# Fitting a nanobody to the helix, loop and strand of a HotDog domain

How do you cover a surface where some residues offer almost nothing to grip and their neighbors carry charge? That was the problem on this HotDog ACOT-type domain-containing protein, where a helix bearing glycine, small hydrophobic residues and acidic side chains lay between a loop and a strand.

Target: MPEQWYEPQLISTHICKTKDVGTHGNLFGGVMLAWLDEAGAALAAQVADTGRVVTRHISDISFTAPSRPGQIIKIYGKVIQIGTTSVKIAIEARRHSVYNGTQKSICQCVMTFVRIDGDGEPVPIAPHVHNKIKKEK

Starting nanobody: EVQLVESGGGLVQPGGSLRLSCAASGGTSDYRVSGWFRQAPGKEREFVAAILVRSGVAAYADSVKGRFTISADNSKNTAYLQMNSLKPEDTAVYYCAKLDRSYEYDWGQGTLVTVSS

Predicted starting complex, target first:
Amino acid sequence: MPEQWYEPQLISTHICKTKDVGTHGNLFGGVMLAWLDEAGAALAAQVADTGRVVTRHISDISFTAPSRPGQIIKIYGKVIQIGTTSVKIAIEARRHSVYNGTQKSICQCVMTFVRIDGDGEPVPIAPHVHNKIKKEK
Amino acid sequence: EVQLVESGGGLVQPGGSLRLSCAASGGTSDYRVSGWFRQAPGKEREFVAAILVRSGVAAYADSVKGRFTISADNSKNTAYLQMNSLKPEDTAVYYCAKLDRSYEYDWGQGTLVTVSS
Repeated sequence: MPEQWYEPQLISTHICKTKDVGTHGNLFGGVMLAWLDEAGAALAAQVADTGRVVTRHISDISFTAPSRPGQIIKIYGKVIQIGTTSVKIAIEARRHSVYNGTQKSICQCVMTFVRIDGDGEPVPIAPHVHNKIKKEK
Repeated sequence: EVQLVESGGGLVQPGGSLRLSCAASGGTSDYRVSGWFRQAPGKEREFVAAILVRSGVAAYADSVKGRFTISADNSKNTAYLQMNSLKPEDTAVYYCAKLDRSYEYDWGQGTLVTVSS
């Protein structure tokens, strides 16, 4: 739906596991990075109407709150820019309370995904994708 | 049972360089992320760098951008952290972590890096 591209969209839900944390109980960047990458790639593929995207860049990753084993982590994404060959997505992980639905941001970043051909070379995002985004902005 | 072995830590003068290595042994894990974290005395463990093994895309903490480079040699199950232009504030125990396809982590025991004259 066009309007969902202006609003954060729930992409995936995970459970923080005991082995995800260090000596101080913090969820750390490796698991989070993998979750953000998979979620971002899924949204980018959906938006660009293609299954052939690769991660090109991650900017400004910020860990704003800790997570503990057993907590529910929800990954949200929002398209913020479509370039010539790329989709830029703002991604946020939130800790979610199953008891009252409140959420707290725990990690944020911006990821850039590139459309590729069968040889891994960048190819232009289809014109109709650009037209969808322009109408909605 | 996979063990991560860090190496390359030590004492270095400000402005110097070190290369940390993290080799995985004792298993056949297919890792999706390799990362480095550090913990200075009295501080919380902080993210330094991570690399997506498949794409080769790396993320860095702001404090190390332009000075540190993470890389991976997938044929050896080894991740590297090249640390250049080292500063006293880089002094910490550096921990390697690797995430497999089942979202199971392996952690190293840490290697000490001391930057001092």

The structures and all effects on binding came from computation, not experiment. Numbering is sequential along each chain rather than by an antibody scheme. Every mutation was in the nanobody, and each variant was compared with the parent sequence, the best design up to then.

## The start of CDR3

Ala97Trp was computed to be favorable. Alanine had made no steady contact, whereas the indole lay against target Gly30. Glycine leaves backbone exposed, and a broad, flat ring probably covered it well. Trp97 joined the parent sequence.

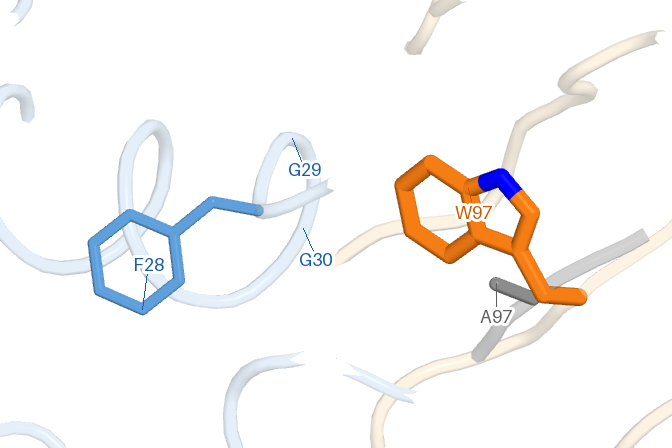
Ala97Trp near target Phe28, Gly29 and Gly30, with the old side chain gray, the new one orange and target residues blue. The close-ups each come from a single predicted structure, whose polar contacts are dashed; the discussion ignores those that don't recur across predictions.

## CDR2 along the strand

Ala58Leu made the modelled interaction much weaker. Both side chains only grazed target Ile58, while contact with target Leu33 passed from the binder's Leu52 to its Phe47. These small changes did not explain so large a loss.

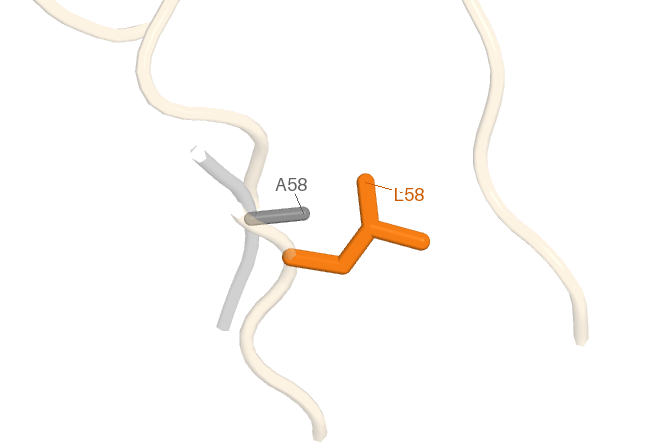
Ala58Leu, with no target residue near enough to draw.

Val57Ile was expected to be a weaker binder. Valine had lain along the target strand from Thr55 through Ile58, but isoleucine kept only His57 and Ile58. The extra carbon apparently spoiled a close fit.

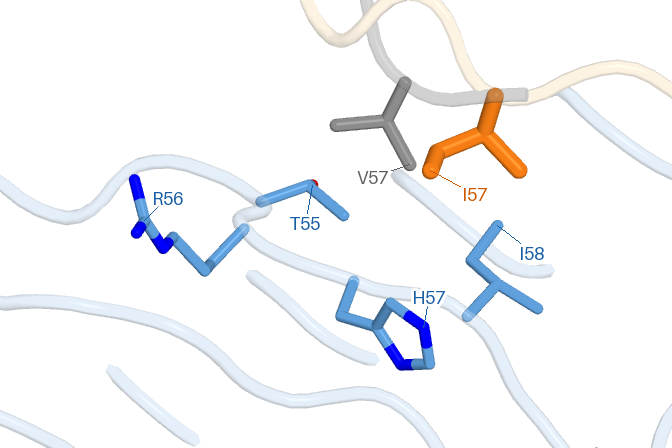
Val57Ile beside target Thr55, Arg56, His57 and Ile58.

## The helix face and its flanks

Tyr103Leu left predicted binding about the same and was not kept. Leucine retained a backbone hydrogen bond to target Lys19 but gave up tyrosine's packing on Val31, Ala34 and Trp35 and its hydrogen bond to Glu38. New packing by binder Arg32 and Leu99 may have compensated.

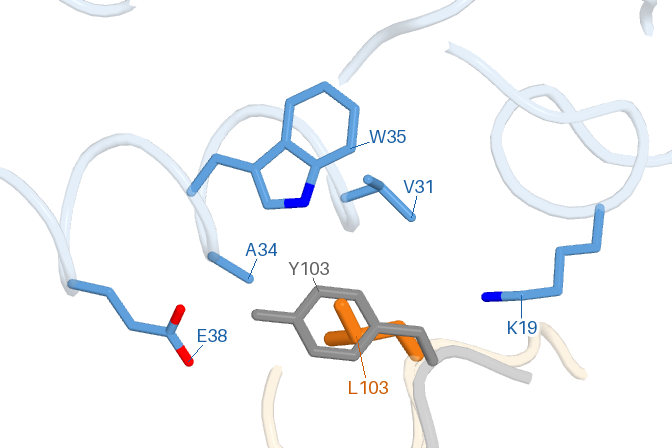
Tyr103Leu with target Lys19, Val31, Ala34, Trp35 and Glu38.

With Trp97Ala + Tyr105Phe, the modelled interaction got weaker. Position 97 lost target Gly30. Position 105, stripped of its hydroxyl, lost hydrogen bonds to the backbone of target Gly30 and Val31 and packed only against Val31. Either mutation could have been responsible.

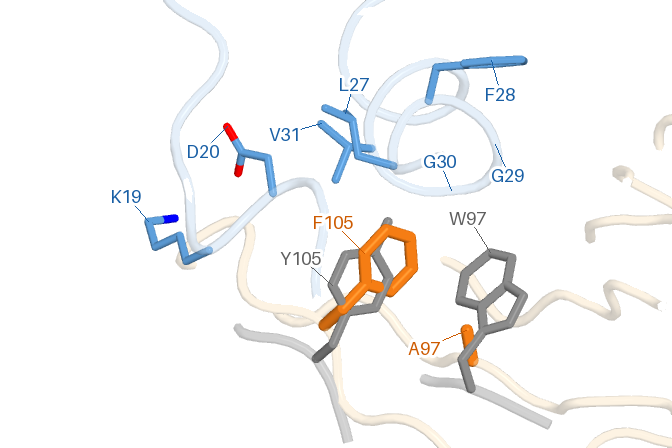
Trp97Ala + Tyr105Phe near target Lys19, Phe28, Gly30 and Val31.

Ala59Trp + Trp97Gln was computed to be strongly unfavorable. Ala59 had touched target Ile61 and Trp97 had covered Gly30, but the variant could not be placed reliably on the target, so any structural explanation would be a guess.

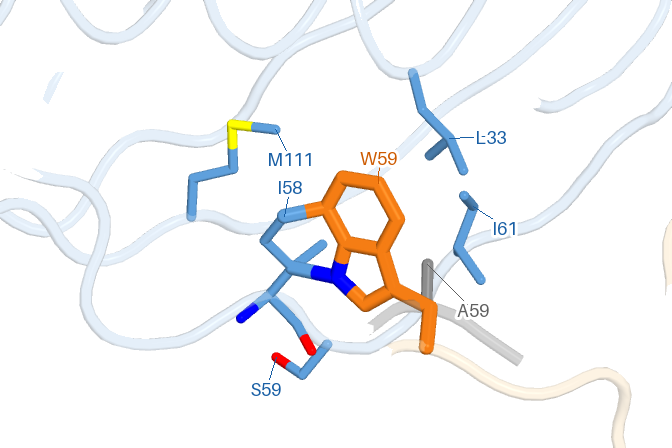
Ala59Trp with target Leu33, Ile58, Ser59, Ile61 and Met111.

Arg32Tyr + Tyr103Leu strengthened the modelled interaction, and both mutations were carried forward. Arginine's salt bridge with target Glu38 gave way to tyrosine packing on Ala34 and hydrogen bonding to Asp37. Leu103 again kept just its backbone bond to target Lys19. Since Tyr103Leu alone had been neutral, Tyr32 probably supplied the gain, its ring and hydroxyl suiting a nonpolar patch beside an acid.

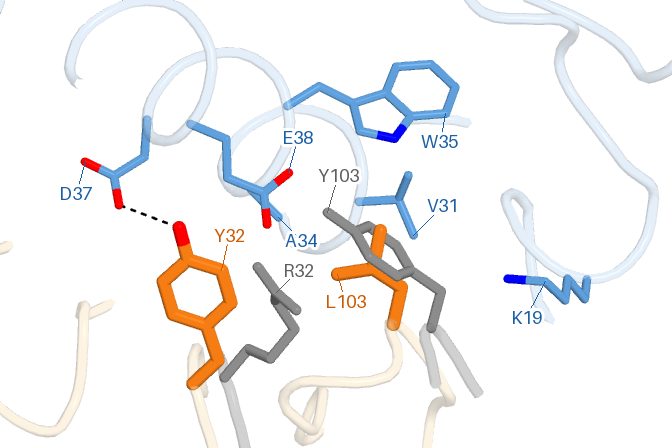
Arg32Tyr + Tyr103Leu among target Lys19, Ala34, Asp37 and Glu38.

Trp97Ala + Glu104Arg was expected to be a much weaker binder. The indole's cover over target Gly29 and Gly30 vanished, as did Glu104's salt bridge with target Lys19, and the nanobody shifted. Arginine may have been repelled by that lysine, but its effect was not isolated.

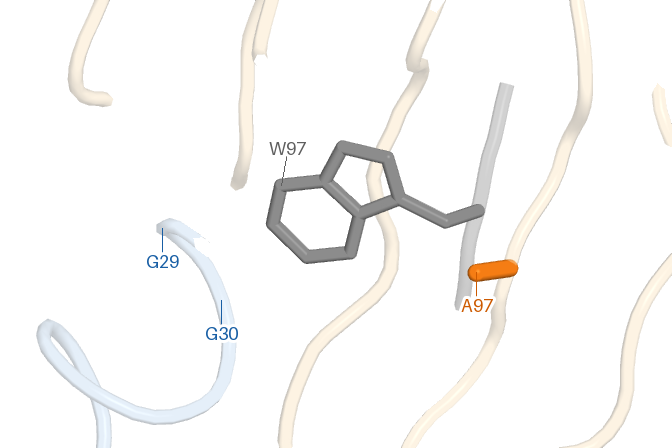
Trp97Ala beside target Gly29 and Gly30.

Val33Ile + Tyr105Thr was computed to be favorable and became the parent sequence. Valine had only brushed the target helix, whereas isoleucine rested against its Leu33 and Ala34. Threonine surrendered tyrosine's hydrogen bonds to the backbone of target Gly30 and Val31, and scarcely reached Val31. Better filling at position 33 was a plausible cause, though neither mutation was tested alone.

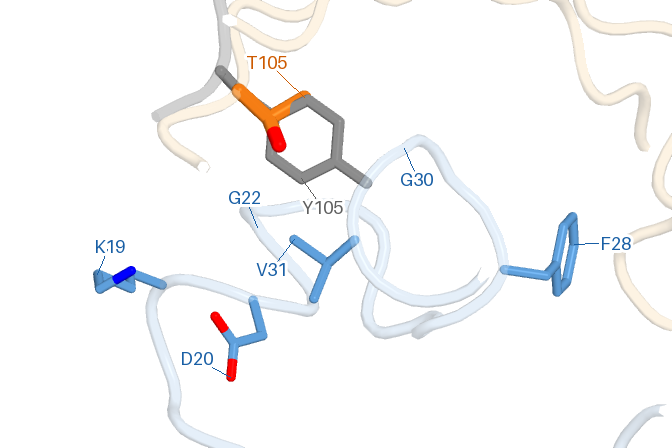
Tyr105Thr with target Lys19, Phe28, Gly30 and Val31.

## CDR3 where the loop meets the helix

For Trp97Leu + Thr105Trp, the modelled interaction became far weaker. Leu97 met target Phe28 instead of Gly29 and Gly30, and Trp105 reached Lys19, Asp20 and Phe28. Meanwhile, binder Phe37, Arg45 and Tyr95 lost contacts with target His24. A tryptophan here apparently could not stand in for the one at 97.

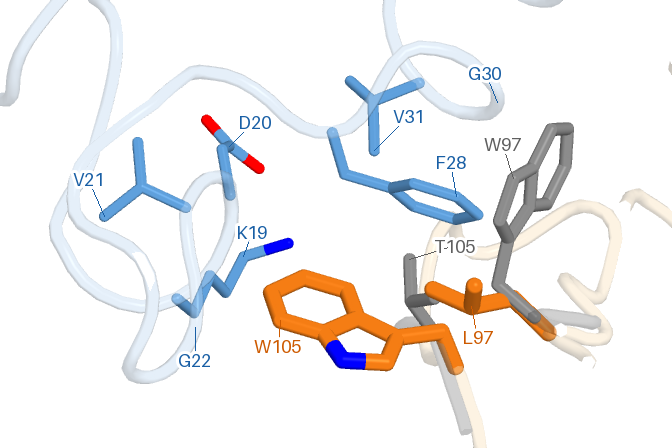
Trp97Leu + Thr105Trp near target Lys19, Asp20, Phe28 and Gly30.

Leu99Ser was computed to be very unfavorable. Leucine had covered target Gly30 and Val31, while the short, polar serine held no steady contact. Binder Trp97 also lost target Gly29, suggesting that the two hydrophobic side chains supported each other.

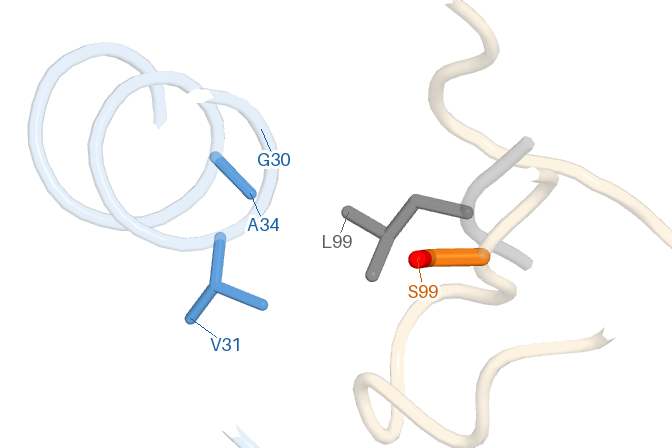
Leu99Ser with target Gly30, Val31 and Ala34.

## The strand and the acidic end of the helix

Val57Asp + Ala59Phe was expected to bind far more weakly. The nanobody adopted a different pose: Asp57 lost valine's contacts along the target strand and only skimmed Ser59, while Phe59 met target Ile80, Gln81 and Lys88 instead of Ile58. Either the new charge or the added bulk might have displaced it.

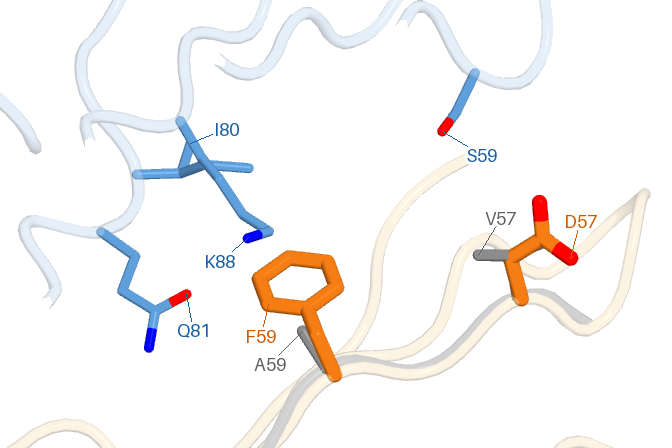
Val57Asp + Ala59Phe, with the old binder laid onto the new pose, near target Ser59, Ile80, Gln81 and Lys88.

The reversion Tyr32Arg weakened the modelled interaction. Arginine formed salt bridges with target Asp37 and Glu38, but tyrosine's packing on Ala34 disappeared, along with some framework contact with target His24. Exposed ion pairs often barely repay the cost of shedding water, which may be why tyrosine did better.

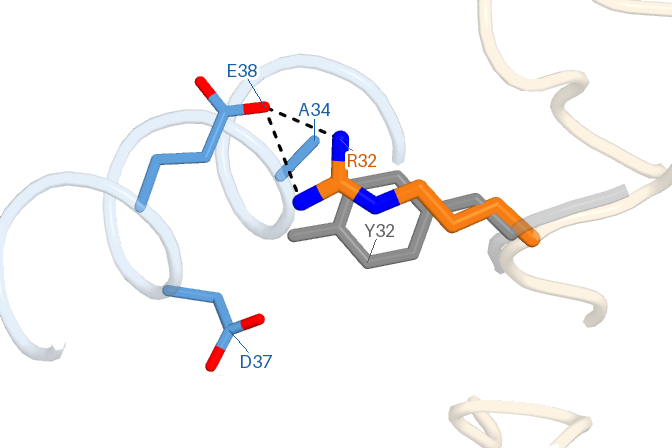
Tyr32Arg with target Ala34, Asp37 and Glu38.

Val57Ile + Leu99Gly was computed to be highly unfavorable. Val57 had lined the target strand and Leu99 had covered Gly30 and Val31, but the variant gave no trustworthy pose. The loss was consistent with the earlier single mutations at both positions.

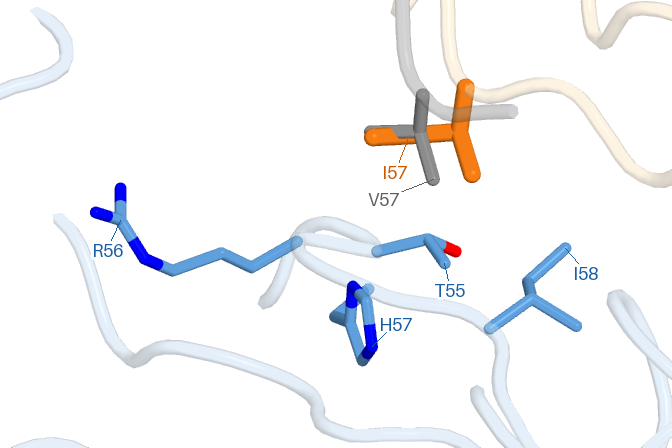
Val57Ile beside target Thr55, Arg56, His57 and Ile58.

## The glycine patch and the helix–strand junction

Trp97Ala alone made the modelled interaction much weaker. Alanine could not reach target Gly29 or Gly30, and binder Phe37, Arg45 and Trp107 lost contacts with target His24. The indole thus seemed to help seat the framework against the loop as well.

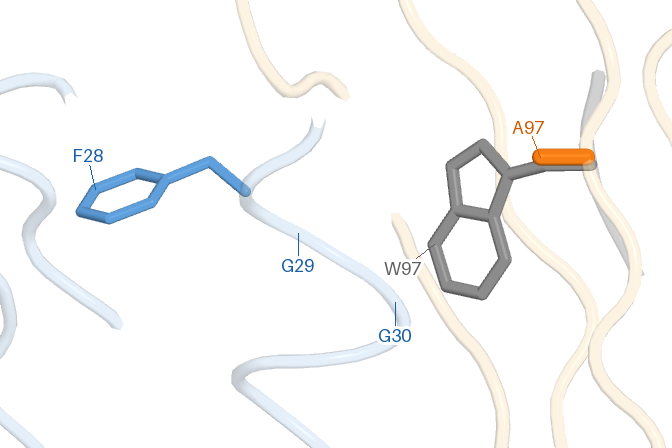
Trp97Ala with target Phe28, Gly29 and Gly30.

Trp97Asn was expected to be a far weaker binder. The amide hardly touched target Gly30, and the same framework contacts with His24 disappeared. A small polar group apparently could not replace the ring's broad surface.

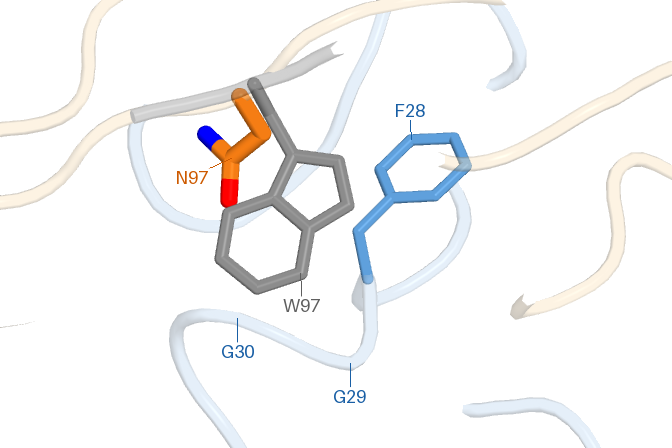
Trp97Asn with target Phe28, Gly29 and Gly30.

Leu52Lys was computed to be strongly unfavorable. Leucine had packed against target Thr55 and Ile58. Lysine traded that packing for a salt bridge to Asp37 and a hydrogen bond to Thr55, which probably did not pay for the lost nonpolar contact and a partly buried charge.

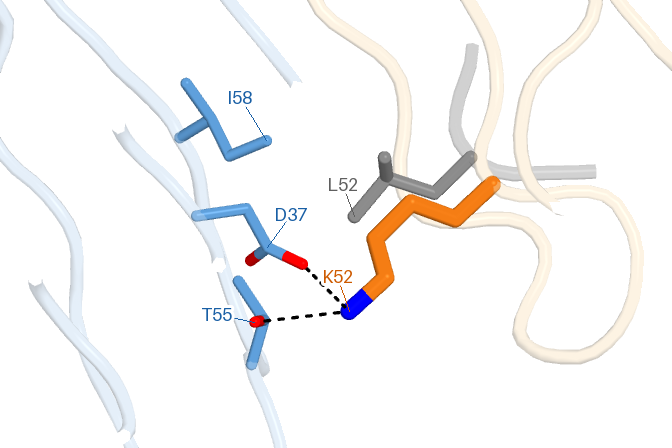
Leu52Lys with target Asp37, Thr55 and Ile58.

## What this target wants from a binder

The best design carried Arg32Tyr + Val33Ile + Ala97Trp + Tyr103Leu + Tyr105Thr. It had a confidently modelled interface and was predicted to bind much more strongly than the starting nanobody.

Final nanobody: EVQLVESGGGLVQPGGSLRLSCAASGGTSDYYISGWFRQAPGKEREFVAAILVRSGVAAYADSVKGRFTISADNSKNTAYLQMNSLKPEDTAVYYCWKLDRSLETDWGQGTLVTVSS

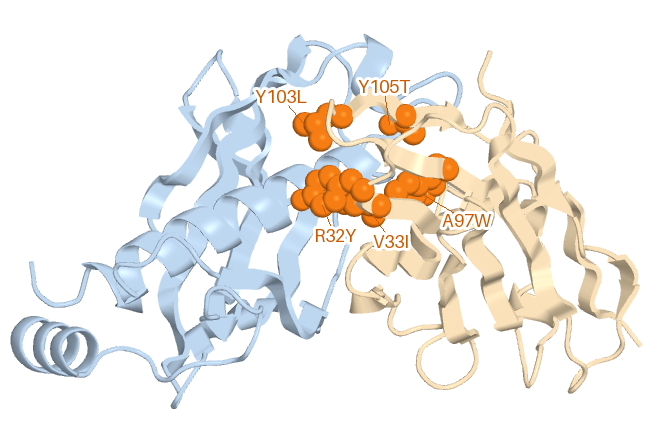
The final complex, with the target pale blue, the binder pale orange and side chains that differ from the start as orange spheres.

The predictions favored broad hydrophobic cover over target Gly29, Gly30 and Val31, supplied by binder Trp97 and Leu99. Further along the helix, they favored Tyr32, which combined packing on target Ala34 with a hydrogen bond to Asp37. Binder Ile33 fitted against target Leu33 and Ala34, though its benefit was never separated from that of Thr105.

At the strand, the models preferred closely fitting aliphatic residues, binder Leu52 and Val57. Binder Glu104 paired with target Lys19, and framework Phe37, Arg45, Tyr95 and Trp107 surrounded target His24, although none of these was mutated alone. Position 103 accepted leucine in place of tyrosine.

The predictions argued against smaller or polar residues at binder positions 97 and 99, extra bulk at 57 and 58, and, less certainly, large aromatics at 59. They also disfavored trading packing for positive charge at 32 or 52, even when the new salt bridges formed.